Nanobody edits against a MoaD/ThiS family protein

The binder covered a surface made of a strand, a neighboring helix and the adjoining loops of a MoaD/ThiS family protein from Eubacteriales. Glutamates and arginines there surrounded a small hydrophobic patch. All structures and outcomes here were computed rather than measured, so real binding may differ.

Target sequence: MIEVKFFGTARVKFQVRSIEVEASDVKELISVVAERFCIREKEVKQFLIYVNDVNIASLKMYKTKLNDGDKVMFLSPASGG

Starting nanobody: QVQLVESGGGLVQAGGSLRLSCAASGFTFERPRRRWYRQAPGKEREWVAAINWYGDEKYYADSVKGRFTISRDNAKNTVYLQMNSLKPEDTAVYYCNVYRYLGAITMKRYWGQGTQVTVSA

Numbering runs sequentially along each chain, with no antibody scheme.

The first variant put isoleucine in place of Thr106 in the binder's CDR3, which only grazed the target's Met1 and Glu20. In the predictions, the change seemed to do essentially nothing. Isoleucine stayed just as peripheral, so its extra hydrophobicity probably went unused. The starting design remained the running best.

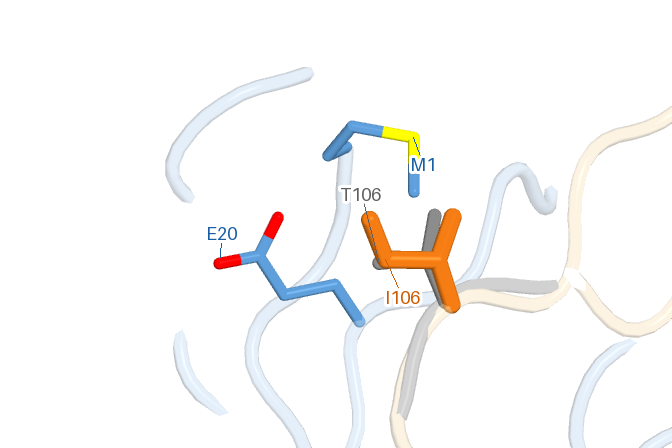
Isoleucine (orange, new) in place of Thr106 (gray, old), with the target's Met1 and Glu20 in blue. Dashes in these pictures mark polar contacts in a single prediction; the text goes by what most predictions agree on, which may be fewer bonds.

Next came tryptophan in place of Arg33 in CDR1. The arginine had hydrogen bonded to the target's Ser31, formed a salt bridge with Glu41, and met Glu35 through packing and a backbone hydrogen bond. In silico, the edit raised affinity, and this became the running best. Tryptophan kept the backbone bond and lay against Ala34, Glu35 and Glu41, while the binder's Tyr59 gained a hydrogen bond to the Glu41 backbone. Broad ring packing apparently outweighed an exposed charge pair.

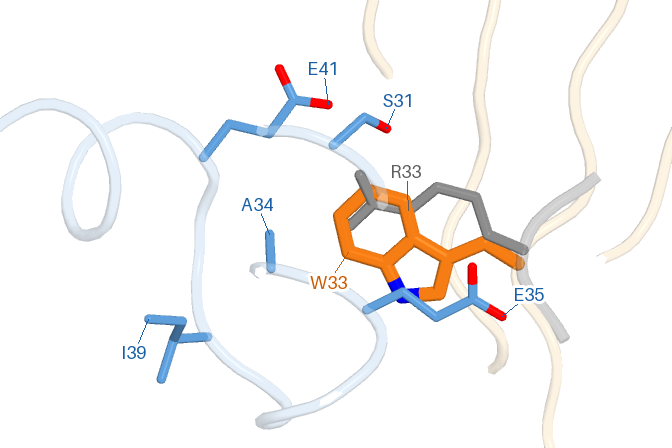
Tryptophan in place of Arg33, with the target's Ser31, Ala34, Glu35 and Glu41.

Histidine went in place of Tyr99, a CDR3 residue that touched the target's Val32 and hydrogen bonded to Glu28 and the Glu22 backbone. The predicted result was a neutral change, and tyrosine stayed. Histidine retained the Glu22 and Val32 contacts, suggesting that the lost Glu28 bond was dispensable.

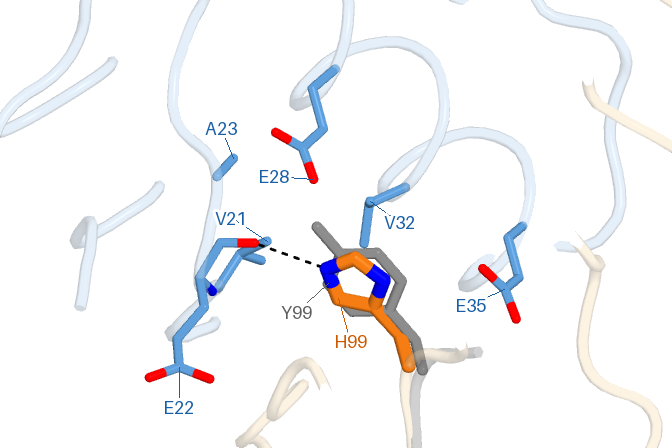
Histidine in place of Tyr99, with the target's Glu22, Glu28 and Val32.

Serine was tried in place of Arg35 in CDR1, which formed a salt bridge with the target's Glu35 and hydrogen bonded to both the side chain and backbone of Ser31. Basically, this pushed predicted binding sharply downward, and it was dropped. The variant could not be placed reliably on the target. Serine presumably lacked the reach and charge for that network.

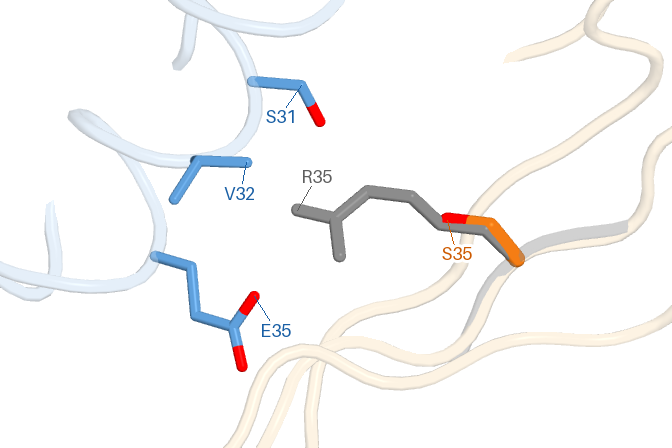
Serine in place of Arg35, laid onto the earlier design's pose, with the target's Ser31 and Glu35.

Phenylalanine then went in place of Met107 in CDR3. Methionine rested on the target's Val21, Val32 and Arg36, with its backbone paired to those of Glu20 and Glu22. The edit seemed not to matter for modelled binding and was not kept. The ring preserved these contacts and reached Ile19, but the binder's Ile105 lost Ile19 and its Tyr101 lost Arg36. Gains and losses may have cancelled.

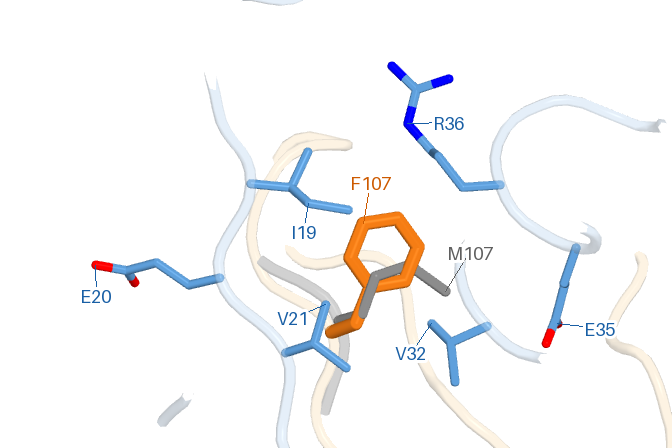
Phenylalanine in place of Met107, with the target's Ile19, Val21, Val32 and Arg36.

Another CDR3 variant had tryptophan in place of Tyr101, which leaned on the target's Arg36 and hydrogen bonded to its backbone. This appeared to leave predicted affinity much lower, so tyrosine stayed. Tryptophan spread over Ile19, Val21, Val32 and Arg36, but the binder's Met107 lost Arg36 and its Tyr99 lost the Glu22 backbone bond. The larger ring probably crowded neighbors already using that surface.

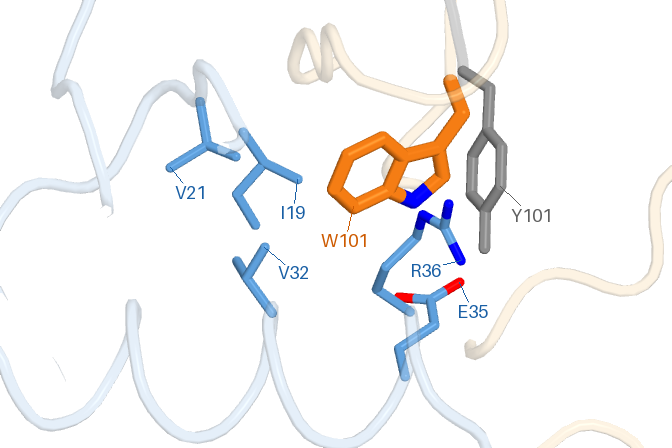
Tryptophan in place of Tyr101, with the target's Ile19, Val21, Val32 and Arg36.

Alanine went in place of Arg109 in CDR3. The arginine formed a salt bridge with the target's Glu28, hydrogen bonded to Ser24, and held Glu22 through packing and a backbone bond. The change seemed to hurt predicted binding badly and was discarded. No dependable binding arrangement emerged, probably because a methyl group could not replace a long, positive side chain in this acidic area.

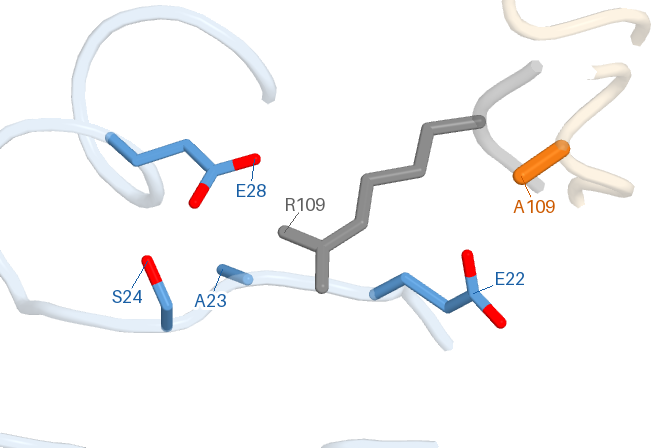
Alanine in place of Arg109, with the target's Glu22, Ser24 and Glu28.

Valine was tried in place of Ile105, a CDR3 residue that touched the target's Ile19 and paired backbone to backbone with Glu20. In silico, affinity was about unchanged, and the running best stood. Valine made the same contacts, so the extra carbon of isoleucine likely contributed little.

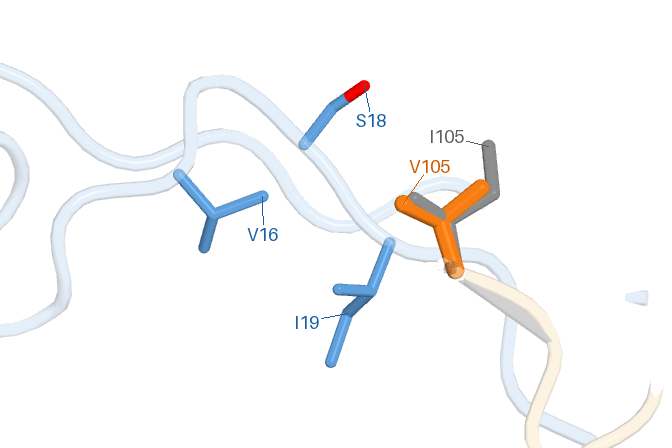
Valine in place of Ile105, with the target's Val16, Ser18 and Ile19.

Glutamine went in place of Trp33, whose ring covered the target's Ala34, Glu35 and Glu41. In summary, the prediction was a setback, and tryptophan stayed. Glutamine kept only the Glu35 packing and backbone bond, and the binder's Tyr59 and Tyr101 lost their hydrogen bonds to the target backbone. This supported the idea that the site favored a broad ring over a flexible polar chain.

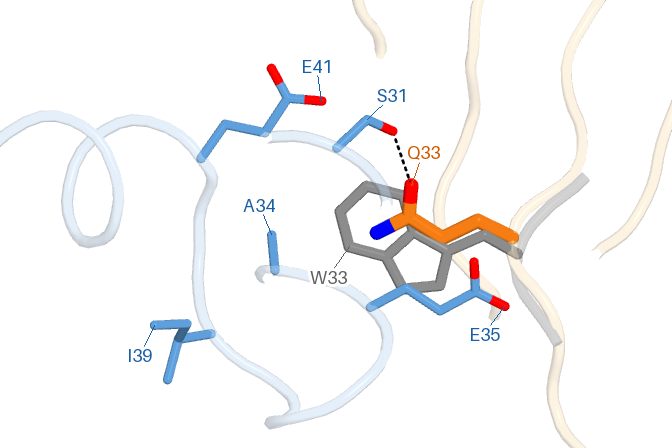
Glutamine in place of Trp33, with the target's Ala34, Glu35 and Glu41.

Methionine was tried in place of Arg35, the binder's link to the target's Ser31 and Glu35. It drove computed binding far downward and was set aside. As with serine, the complex had no trustworthy placement. Methionine supplied much of the length, so arginine's charge and hydrogen bond donors were probably what counted.

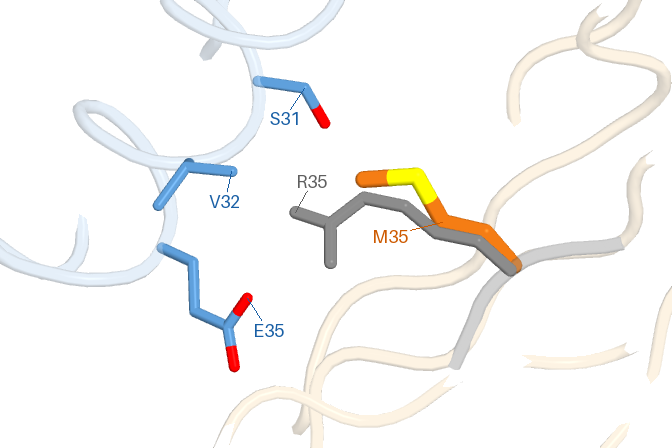
Methionine in place of Arg35, laid onto the earlier design's pose, with the target's Ser31 and Glu35.

Proline went in place of Thr106, still only brushing the target's Met1 and Glu20. It seemed to hurt modelled binding and was not carried forward. Proline pressed against Glu20, but the binder's Tyr101 and Ala104 lost their hydrogen bonds to the target's Arg36, and Ile105 came off Ile19. Its rigid backbone may have distorted the loop beside the target's strand.

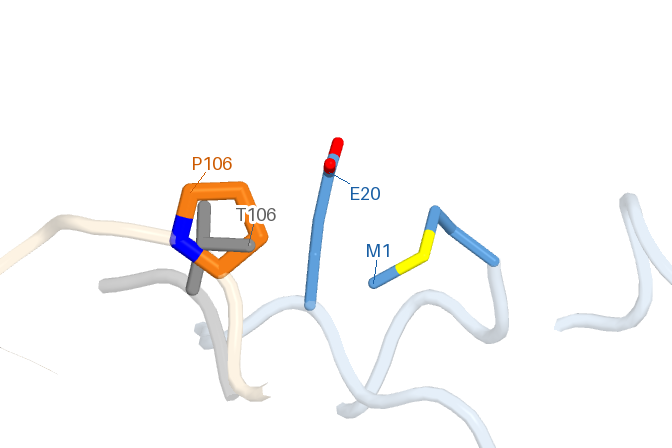
Proline in place of Thr106, with the target's Met1 and Glu20.

In CDR2, serine went in place of Tyr59, which lay against the target's Glu41 and hydrogen bonded to its backbone. It would seem that this left predicted affinity lower, and tyrosine was retained. Serine made no lasting contact, its hydroxyl presumably falling short. New contacts elsewhere, including a salt bridge from the binder's Asp56 to the target's Arg40, did not compensate.

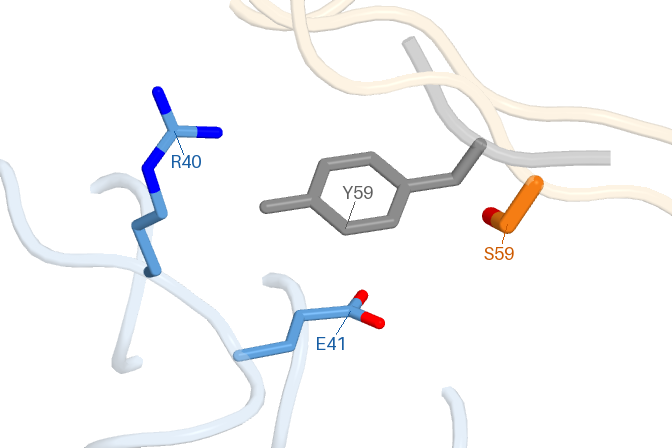
Serine in place of Tyr59, with the target's Arg40 and Glu41.

Tyrosine was then put in place of Thr106, at the fringe of the target's Met1 and Glu20. The change seemed to make little difference to predicted binding and was not kept. The ring settled against both residues, while the binder's Lys108 lost the target's Glu22. Covering this edge apparently brought no net benefit.

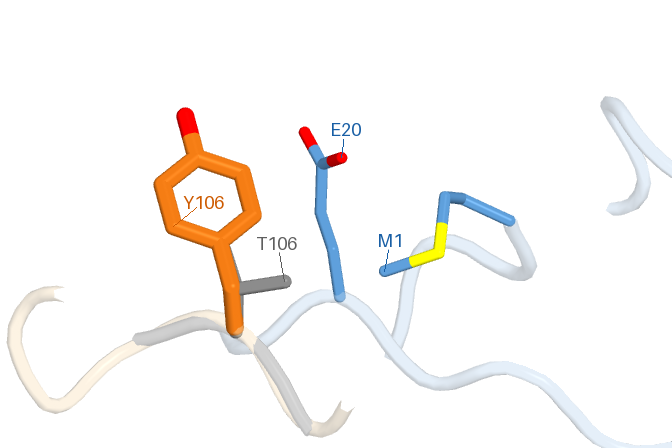
Tyrosine in place of Thr106, with the target's Met1 and Glu20.

Serine also went in place of Thr106, with the same faint Met1 and Glu20 contacts as the baseline. In silico, it raised affinity and joined Trp33 in the running best. Serine hydrogen bonded to the target's Glu20, although the binder's Tyr101 lost its bond to the Arg36 backbone. Threonine has a hydroxyl too, so shedding the methyl may have let that group turn toward the glutamate.

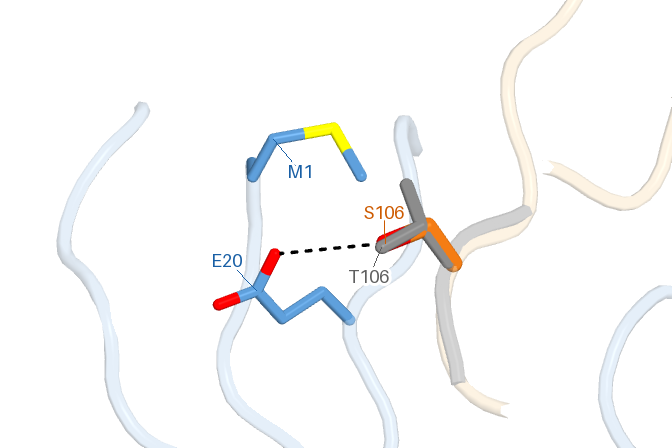
Serine in place of Thr106, with the target's Met1 and Glu20.

Valine went in place of Tyr99, which packed against the target's Glu22 and Val32 and hydrogen bonded to Glu28 and the Glu22 backbone. The predicted verdict was a major setback, so tyrosine stayed. The variant found no convincing position on the target. Since histidine had been tolerated, the site probably needed a ring able to donate a hydrogen bond to the Glu22 backbone.

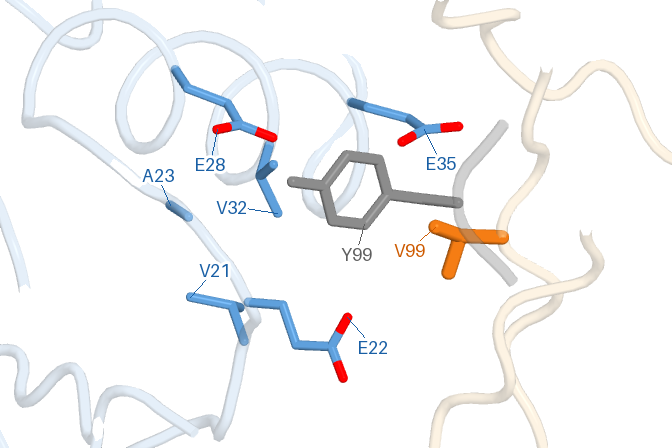
Valine in place of Tyr99, with the target's Glu22, Glu28 and Val32.

Leucine went in place of Tyr101, which by then only packed against the target's Arg36. This pushed predicted binding upward and gave a new running best. Leucine kept that packing, while the binder's Glu57 lost a salt bridge to the target's Arg40. The contacts did not explain the gain, though the tryptophan result also hinted that less bulk suited this spot.

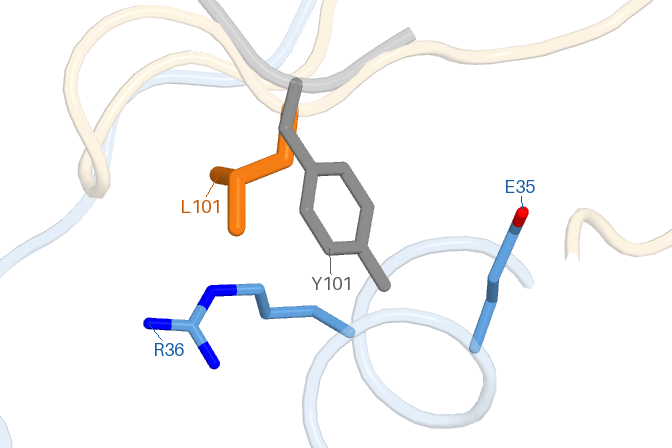
Leucine in place of Tyr101, with the target's Glu35 and Arg36.

The best design overall carried Trp33, Leu101 and Ser106. It was predicted to bind far better than the starting nanobody, with a confidently modelled interface.

Final sequence: QVQLVESGGGLVQAGGSLRLSCAASGFTFERPWRRWYRQAPGKEREWVAAINWYGDEKYYADSVKGRFTISRDNAKNTVYLQMNSLKPEDTAVYYCNVYRLLGAISMKRYWGQGTQVTVSA

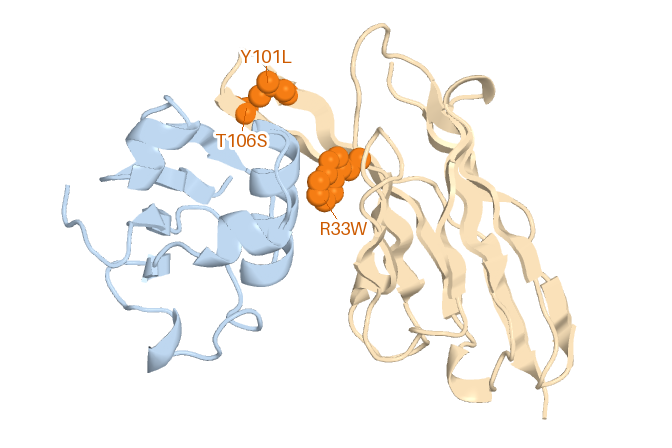
The final complex, with the target pale blue, the binder pale orange and the side chains that differ from the start as orange spheres.

The predictions favored a binder anchored by Arg35 against the target's Ser31 and Glu35, Arg109 against Ser24 and Glu28, and a hydrogen bonding ring at position 99 against Glu22 and Val32. Around these, they favored tryptophan at binder position 33 and tyrosine at 59 to cover the target's Glu41 region, leucine at 101 against Arg36, and serine at 106 for Glu20. Binder positions 105 and 107 tolerated the hydrophobic swaps tried, keeping their backbone pairing with the target. They argued against neutralizing either anchor arginine, removing the rings at 33, 59 or 99, and placing tryptophan at 101 or proline at 106.